The target is 7,8-dihydroneopterin aldolase from Bacteria, an enzyme of folate biosynthesis. The binder is a minibinder of 66 residues. The structures and binding effects described here are all computed, not measured, and would need experiments to confirm them.

Target sequence: MILRIENIRLRTIVGIYEWEKENKQDVVINVELEFDGNKAAKSDNIEDSVNYKTINKEIIEHIENGKFDLIEKIAGDVLDIILKHDKVQKAAVKVDKPGALRFTDSVSVQLGREK

Starting binder sequence: QRPLSEREEGEVENLVNPYRFRSRAIRDPGYSEEQRERYREDIRNIIEYLKRKGMLEHFQDLLRSQ

This is the structural model for those sequences.
């Protein structure tokens, strides 16, 4: 079963230039995770599913309070957060930095891993 | 006006796209008022940073040349 958390819009310190180290900028985080949802689909019991509210809260708290040079580091940290949840089998994270490049909507990286 | 070091030129150039993006976004009704207000604050902080570093005139020249 695939669970998605779409367009988590956060502000954090990200970038290597002096102004970027002093001022928060937007990042947009997209999460996809894979888990065995068959038991939860039958039982209607939250204990049989992945707690996506907890995952979202953990991502927000870590990223908003962090300082990052690279969006790759953000992607790696978010991926680590997701994969610490025992029921998660696979995950992918995409991190966008809007307005970073001329004539583009965004620059982004995507990182995936399975247990 | 003083010449900038290579490092300072890189710092000024890096701010062009962040500044232009936000300047366009504050006039775009597709953004919420809360988002536009955050972008106005970012623009003020960019300008104050450039003033503090003595780089504002170089930045303004760069904006005009692009």
């Amino acid at each position: 079963m695939i669970l998605r958390i779409e367009n988590i819009r956060l502000r954090t310190i990200v970038g290597i230039y002096e102004w970027e180290k002093e001022n928060k900028q937007d990042v947009v985080i997209n999460v996809e995770l894979e888990f065995d949802g068959n038991k939860a689909a039958k039982s209607d019991n939250i204990e049989d599913s992945v707690n996506y509210k907890t995952i979202n809260k953990e991502i927000i708290e870590h990223i908003e309070n962090g300082k990052f040079d690279l969006i790759e580091k953000i992607a790696g940290d978010v991926l680590d957060i997701i994969l610490k949840h025992d029921k998660v089998q696979k995950a992918a994270v995409k991190v966008d930095k809007p307005g970073a490049l001329r004539f583009t909507d965004s620059v982004s990286v995507q990182l995936g891993r399975e247990k | 006006q003083r010449p900038l070091s290579e490092r300072e030129e890189g710092e000024v150039e890096n701010l062009v796209n962040p500044y232009r993006f936000r300047s366009r976004a504050i006039r775009d009704p597709g953004y919420s008022e809360e988002q536009r207000e955050r972008y106005r604050e970012d623009i003020r902080n960019i300008i104050e940073y450039l003033k503090r570093k003595g780089m504002l005139e170089h930045f303004q020249d760069l904006l005009r040349s692009q």

The starting design meets the target with two helices. Helix 1 runs along the target's loop residues Y17, L101 and R102 and the neighboring P98 and G99. On this helix, the binder's E11 and N14 lie against Y17, L15 against W19, N17 against L101 and R102, and F21 against P98 and G99. Helix 2 covers the rest of the site. Its Y39 hydrogen-bonds to D26, D42 forms a salt bridge with R11, I46 rests on W19, and Y49 touches both E18 and W19. Nearby, R52 and K53 pair with the acidic residues E22 and E18. The target therefore offers an exposed aromatic pair, Y17 and W19, set among charged residues of both signs. Each variant below is compared with the parent sequence, meaning the best design up to that point.

### Y to A at position 49

The mutation Y to A at position 49 makes predicted binding much weaker. Y49 sits on helix 2, where its ring packs against the target's E18 and W19 and its side chain hydrogen-bonds to E18. Alanine keeps almost none of that side chain, and the model no longer settles on a dependable placement for the binder. The likely reason is the loss of a large aromatic surface beside W19. The parent sequence keeps Y49.

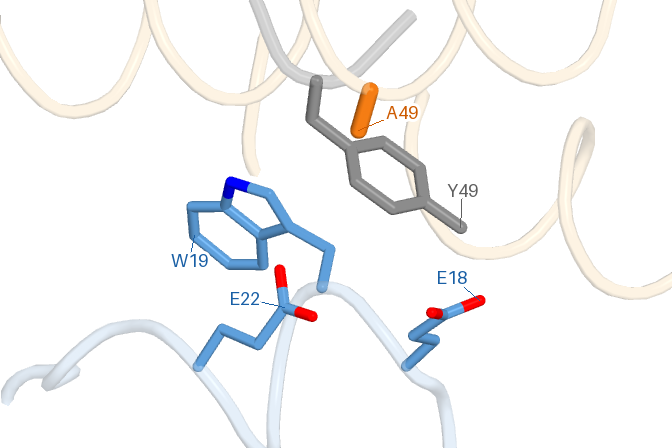
Close-up of Y49A with target residues E18, W19 and E22; the old side chain is gray, the new one orange and the target blue. Each close-up shows one of several predicted models, with close polar atoms joined by dashes; the description keeps to bonds found in a majority of the models.

### R to I at position 38

Next comes R to I at position 38, a mutation on helix 2 that is predicted to help binding to the target. In the parent sequence, R38 lies close to the target's R11, so two positive charges face each other. Isoleucine removes one of them and packs against R11 instead. Relief of that repulsion probably explains the gain, even though the binder's R22 now comes near R11. I38 is carried forward into the new parent sequence.

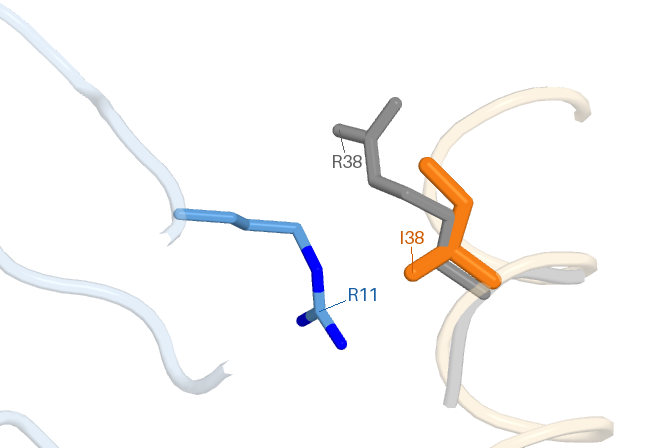
Close-up of R38I beside target residue R11.

### E to H at position 11

Binding of the binder after E to H at position 11 is predicted to be worse than that of the parent sequence. E11, on helix 1, packs on Y17 and E18, and its side chain hydrogen-bonds to the backbone of E18. Its own negative charge also sits near that of E18. Histidine eases this clash of charges but keeps only the contact with Y17. A new hydrogen bond from the binder's N45 to N23 does not make up the difference. The lost hydrogen bond to the E18 backbone seems to matter more than the eased repulsion. E11 stays.

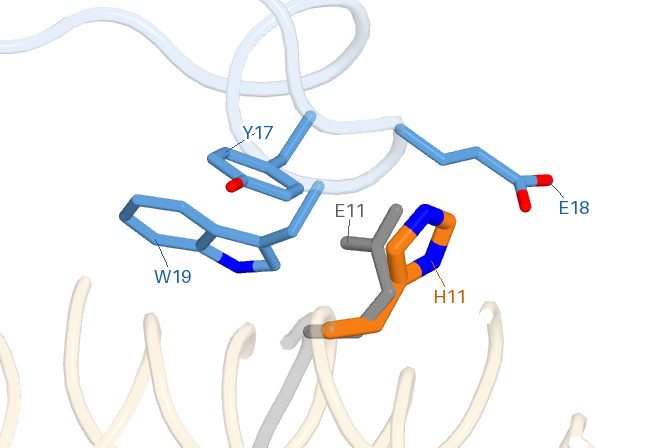
Close-up of E11H with target residues Y17, E18 and W19.

### N to R at position 17 and Y to D at position 49

Together, N to R at position 17 and Y to D at position 49 make predicted binding much weaker. N17 packs on L101 and R102 from helix 1, while Y49 covers E18 and W19 from helix 2. With both replaced, no reliable arrangement of the complex emerges. Each mutation brings a charge toward a target residue of the same sign, arginine toward R102 and aspartate toward E18, which may be the problem. The pair cannot show how much each contributes, and neither is kept.

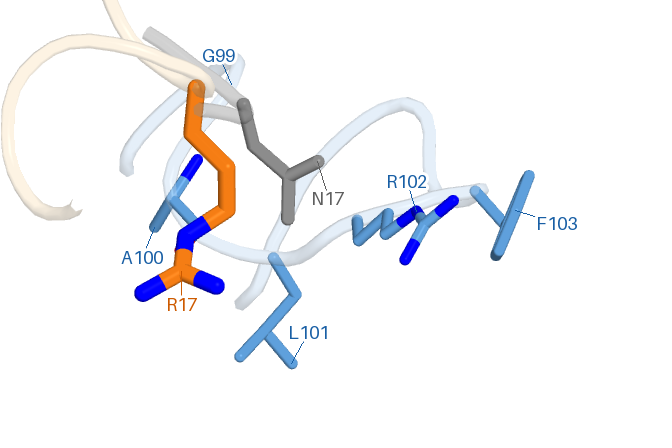
Close-up of N17R with target residues G99, A100, L101, R102 and F103.

### Y to R at position 39 and Y to F at position 49

Consider Y to R at position 39 combined with Y to F at position 49, a double mutation predicted to leave binding about the same. Both positions are on helix 2. Y39 packs on D26 and hydrogen-bonds to it; R39 replaces this with a salt bridge, but also comes near the positive R11. F49 keeps the packing on E18 and W19 and gives up the hydrogen bond to E18. An aromatic ring may be what position 49 chiefly needs, though a gain at one site could be hiding a loss at the other. The parent sequence is unchanged.

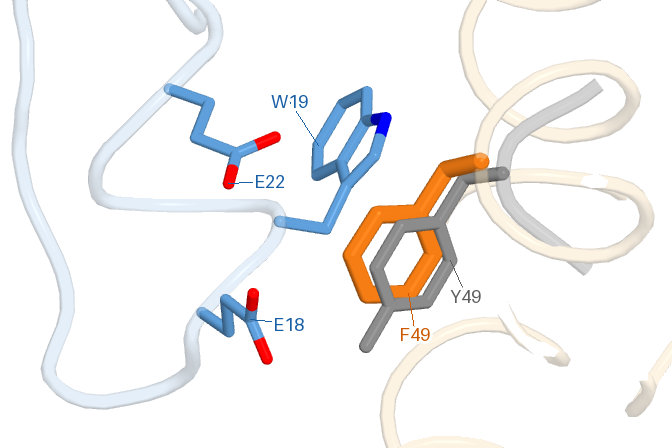
Close-up of Y49F with target residues E18, W19 and E22.

### D to Y at position 42 and Y to I at position 49

Binding of the binder after D to Y at position 42 and Y to I at position 49 is predicted to be far worse than that of the parent sequence. D42 forms a salt bridge with R11, and Y49 packs on E18 and W19. In this variant the model finds no trustworthy placement, so there are no new contacts to interpret. Tyrosine cannot supply the negative charge that pairs with R11, and isoleucine is greasy but not aromatic. Either change could be responsible, and both are dropped.

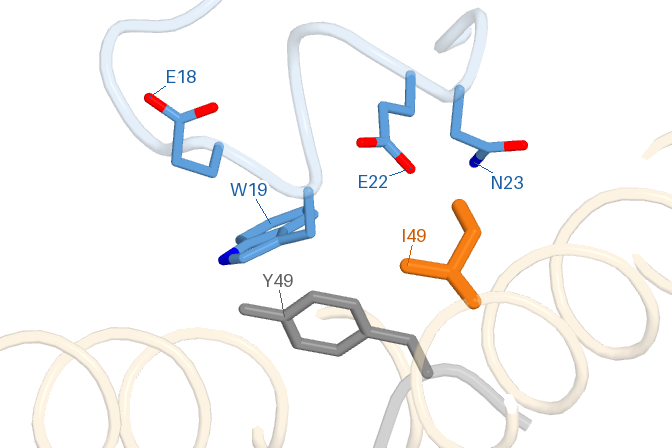
Close-up of Y49I with target residues E18, W19, E22 and N23.

### E to Y at position 13

The mutation E to Y at position 13 makes predicted binding weaker. This helix 1 residue has no steady contact with the target, either as glutamate or as tyrosine. The differences appear elsewhere: N14 gains a hydrogen bond to Y17 and Y49 reaches E22, while Q66, near the end of the binder, loses its packing on R102. These shifts point in both directions and do not clearly explain the result. E13 remains.

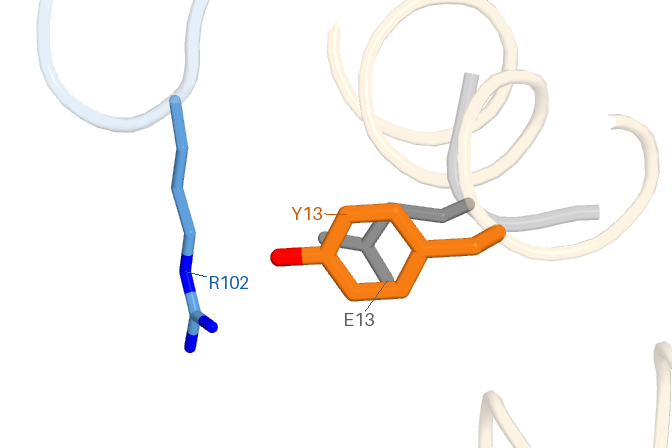
Close-up of E13Y with target residue R102.

### N to D at position 14

Now take N to D at position 14, a mutation predicted to hurt binding to the target badly. N14 packs on Y17 from helix 1. Aspartate is almost the same size but carries a negative charge, and with it the model loses any dependable pose. Since shape hardly changes, the charge is the natural suspect: this part of the target already holds the acidic E18 and E20. The parent sequence keeps N14.

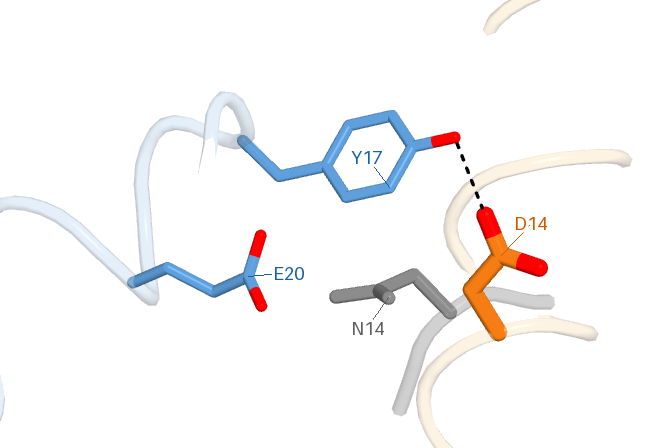
Close-up of N14D with target residues Y17 and E20.

### P to Y at position 18

Binding of the binder after P to Y at position 18 is predicted to be better than that of the parent sequence. P18, on helix 1, makes only slight contact with G99. Tyrosine fills much more of the space, packing on W19, E20, Q25 and A100 and hydrogen-bonding to E20, Q25 and K97. Its neighbors shift too. R7 now hydrogen-bonds to the backbone of I16 and packs on Y17, and E11 adds a bond to the backbone of W19 while moving off the side of E18. A large aromatic side chain where there was little contact is the probable source of the gain. Y18 joins I38 in the parent sequence.

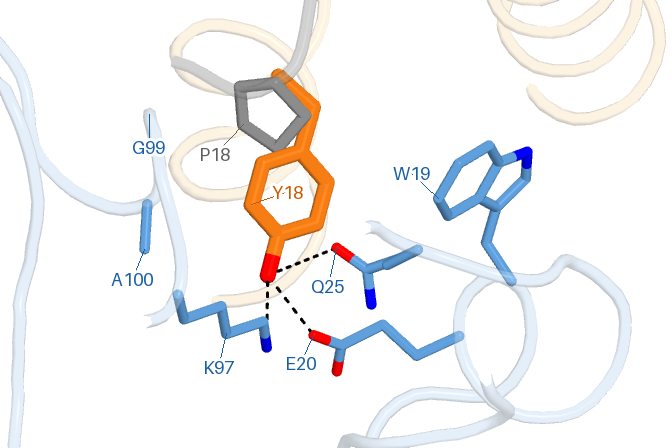
Close-up of P18Y with target residues W19, E20, Q25, K97, G99 and A100.

### R to K at position 7 and E to H at position 11

Together, R to K at position 7 and E to H at position 11 make predicted binding weaker. Both residues are on helix 1. R7 hydrogen-bonds to the backbone of I16 and packs on Y17, whereas K7 only grazes Y17. H11 still bonds to the W19 backbone but loses the bond to the E18 backbone. E to H was also unfavorable on its own in an earlier parent, so it may account for much of this drop; the share due to lysine is unresolved. R7 and E11 both stay.

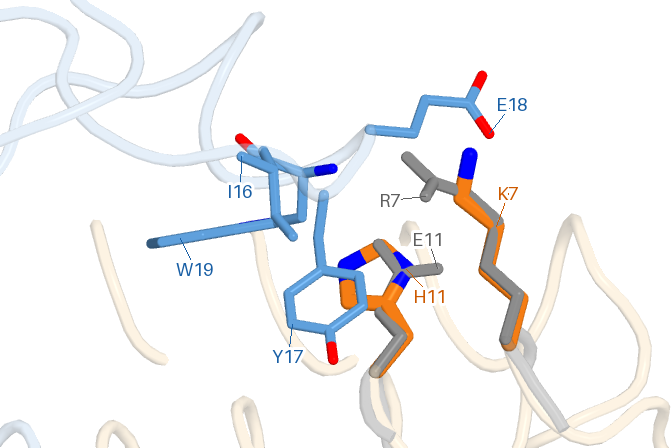
Close-up of E11H and R7K with target residues I16, Y17, E18 and W19.

### F to Q at position 21 and Y to R at position 49

Here F to Q at position 21 is paired with Y to R at position 49, a variant predicted to hurt binding severely. F21 packs on P98 and G99 at the far end of helix 1, and glutamine keeps only G99. On helix 2, R49 still lies against E18 and W19 and even gains salt bridges with E18 and E22. Those added charge pairs evidently do not rescue the design. Loss of aromatic surface, at one site or both, is a fair inference, but the two mutations cannot be separated. The parent sequence stands.

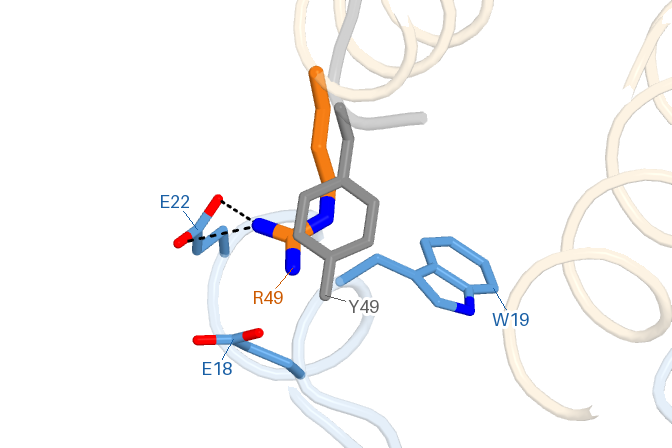
Close-up of Y49R with target residues E18, W19 and E22.

### Y to E at position 39 and D to G at position 42

Binding of the binder after Y to E at position 39 and D to G at position 42 is predicted to be far worse than that of the parent sequence. These helix 2 residues serve opposite charges: Y39 hydrogen-bonds to D26, and D42 pairs with R11. Glutamate would set a negative charge against D26, and glycine has no side chain to offer R11. The model gives no dependable pose, and the charge mismatch is a reasonable explanation without showing which change matters more. Neither is adopted.

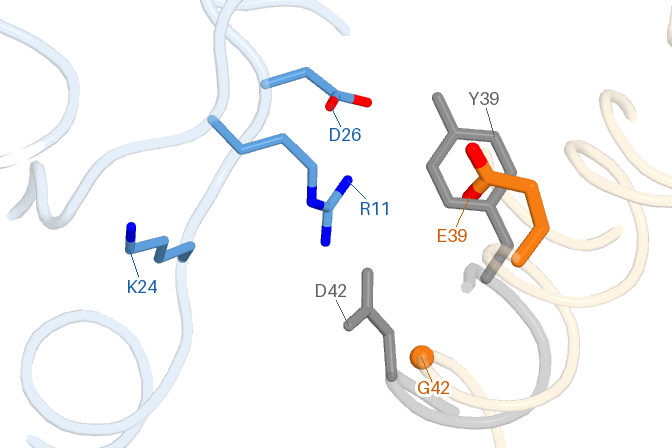
Close-up of Y39E and D42G with target residues R11, K24 and D26.

### N to S at position 17

The mutation N to S at position 17 makes predicted binding weaker. N17 packs on R102. Serine still touches R102 and adds a hydrogen bond to its backbone, while Y18 picks up contact with G99 and Y49 loses its hydrogen bond to E18. The local contacts look at least as good as before, so they do not explain the decline; serine's smaller size may play a part. N17 is retained.

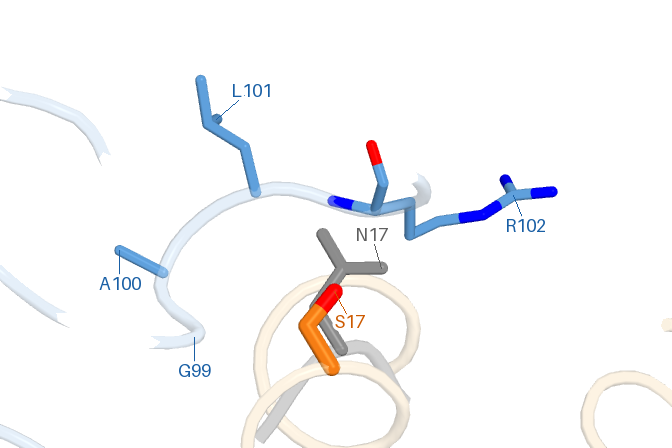
Close-up of N17S with target residues G99, A100, L101 and R102.

### N to T at position 14 and Q to K at position 35

Look next at N to T at position 14 with Q to K at position 35, a combination predicted to help binding to the target. T14 keeps the packing on Y17 but gives up a hydrogen bond that N14 had made to E20. On helix 2, Q35 scarcely reaches D26, whereas K35 forms a salt bridge with it. Y49 also loses its hydrogen bond to E18, yet the variant still comes out ahead. The new pairing of opposite charges is the clearest visible gain, though the threonine's effect is not isolated. Both T14 and K35 enter the parent sequence.

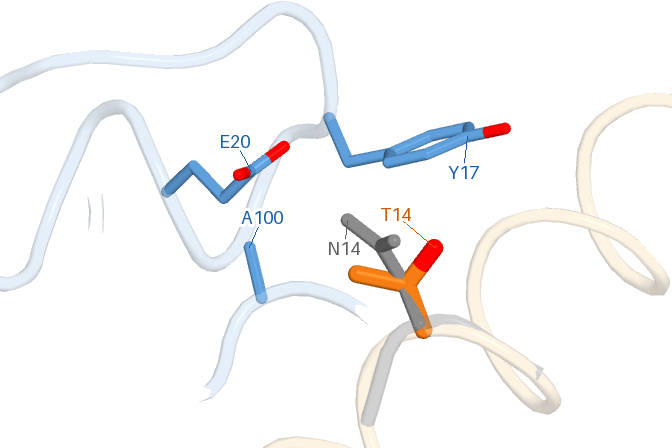
Close-up of N14T with target residues Y17, E20 and A100.

### N to S at position 45 and Y to K at position 49

Binding of the binder after N to S at position 45 and Y to K at position 49 is predicted to be far worse than that of the parent sequence. S45 keeps the hydrogen bond to N23 and adds one to W19. K49 still packs on E18 and W19 and forms salt bridges with E18 and E22. Against this, I38 loses its packing on R11, and E11 again comes close to the like-charged E18. Lysine's lack of an aromatic ring may outweigh its new charge pairs, but serine's contribution is unknown. Both original residues stay.

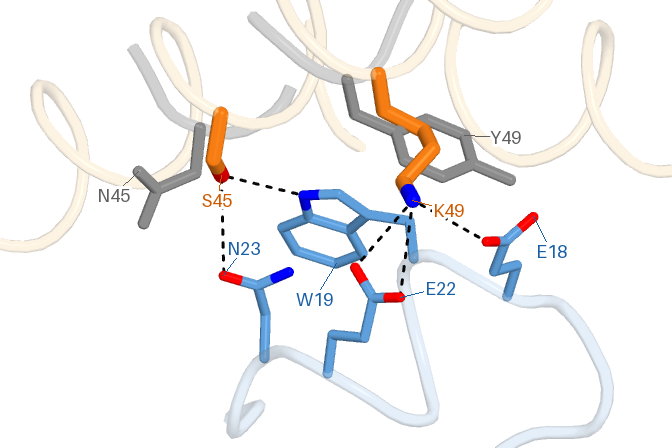
Close-up of Y49K and N45S with target residues E18, W19, E22 and N23.

### E to D at position 11 and F to L at position 21

Together, E to D at position 11 and F to L at position 21 make predicted binding much weaker. E11 packs on Y17 and bonds to the backbone of E18 and W19; D11 has the same charge but only brushes Y17. L21 likewise has a looser hold on P98 and G99 than F21. R7 also loses its contacts with I16 and Y17. Both replacements are smaller, which fits the thinner contact, but the damage cannot be divided between them. E11 and F21 remain.

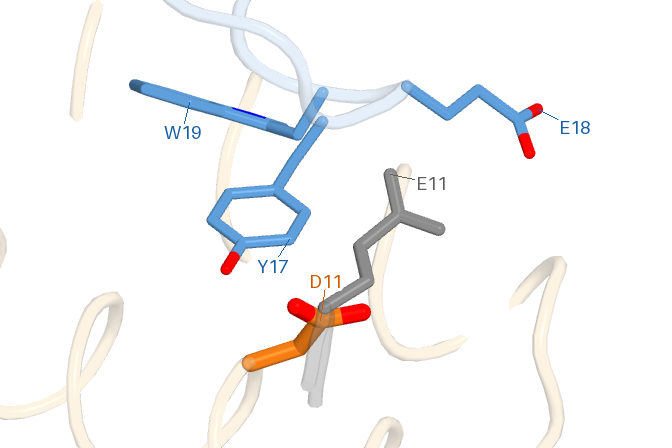
Close-up of E11D with target residues Y17, E18 and W19.

### I to V at position 46

What of I to V at position 46? It is predicted to hurt binding to the target badly. I46 packs on W19 from helix 2, and so does V46, with no other contact change to point to. Valine is slightly smaller, so a poorer fill against W19 is possible, but the contacts themselves do not explain so large an effect. I46 is kept.

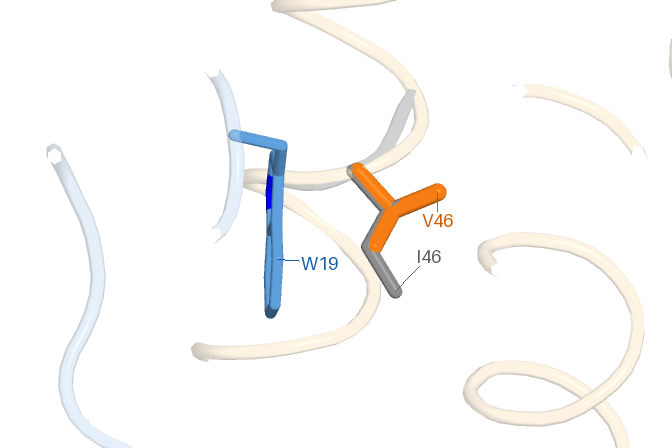
Close-up of I46V with target residue W19.

### T to M at position 14 and Y to F at position 18

Binding of the binder after T to M at position 14 and Y to F at position 18 is predicted to be on par with that of the parent sequence. F18 keeps all the packing on W19, E20, Q25 and A100 but loses the hydrogen bonds to E20, Q25 and K97. M14 holds Y17 and adds contact with E20. The ring at position 18 may do most of the work there, unless methionine's extra contact is covering a loss. With no predicted advantage, the pair is not carried forward.

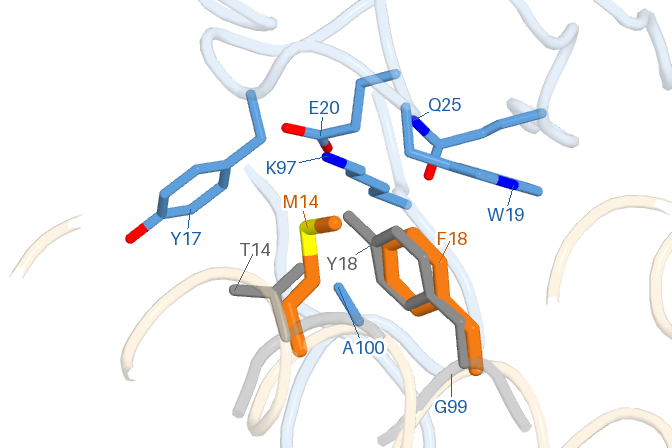
Close-up of Y18F and T14M with target residues Y17, W19, E20, Q25, K97, G99 and A100.

### E to A at position 11 and L to Y at position 15

Together, E to A at position 11 and L to Y at position 15 make predicted binding much weaker. A11 still touches Y17 but cannot hydrogen-bond to the backbone of E18 and W19. Y15 gains ground locally, packing on Y17 and W19 and bonding to the W19 backbone, and Y49 regains its bond to E18. Meanwhile Q66 loses its hydrogen bonds to R102. The loss of E11's polar group is a plausible cause, but the bulkier residue 15 may share the blame. The parent sequence is unchanged.

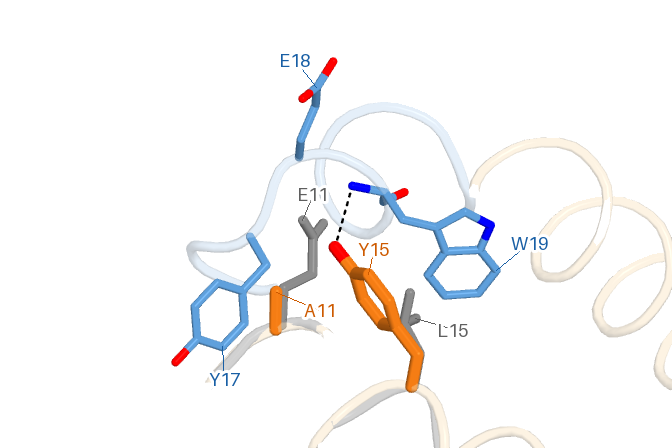
Close-up of E11A and L15Y with target residues Y17, E18 and W19.

### The best design and what this target wants

The best design carries I38, Y18, T14 and K35, and its predicted binding is far better than that of the starting design.

Final binder sequence: QRPLSEREEGEVETLVNYYRFRSRAIRDPGYSEEKREIYREDIRNIIEYLKRKGMLEHFQDLLRSQ

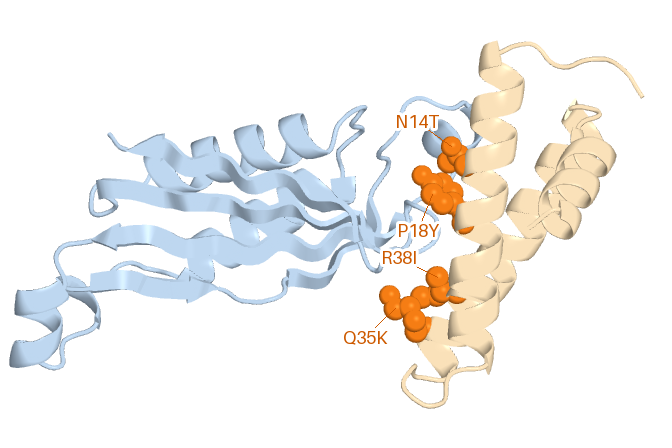
The whole final complex, with the target pale blue, the binder pale orange and the side chains that differ from the start shown as orange spheres.

The predictions favor a binder that surrounds W19 with well-filled, largely nonpolar contact. Position 49 should be aromatic: alanine fails alone, every other non-aromatic replacement appears in a failing pair, and phenylalanine is tolerated alongside a second change. Position 18 favors a large aromatic residue over proline, and its hydroxyl may be dispensable. Position 46 favors isoleucine, even over valine.

Around this core, charge and polarity need matching. Position 11 favors glutamate, which reaches the backbone of E18 and W19; histidine is worse alone, and the shorter aspartate and alanine appear only in failing pairs. Near Y17, position 14 accepts uncharged side chains but not aspartate. Position 38 favors isoleucine over an arginine facing R11. Lysine at position 35, opposite D26, looks helpful, though it was tested only together with threonine at position 14. Asparagine at position 17 is preferred to serine.

Other lessons are more tentative, because they rest on paired changes. Keeping D42 opposite R11 and F21 against P98 and G99 appears wise, as does avoiding a negative charge at position 39 near D26. The broader caution is that new hydrogen bonds or salt bridges do not guarantee stronger predicted binding, least of all when they cost an aromatic contact with W19.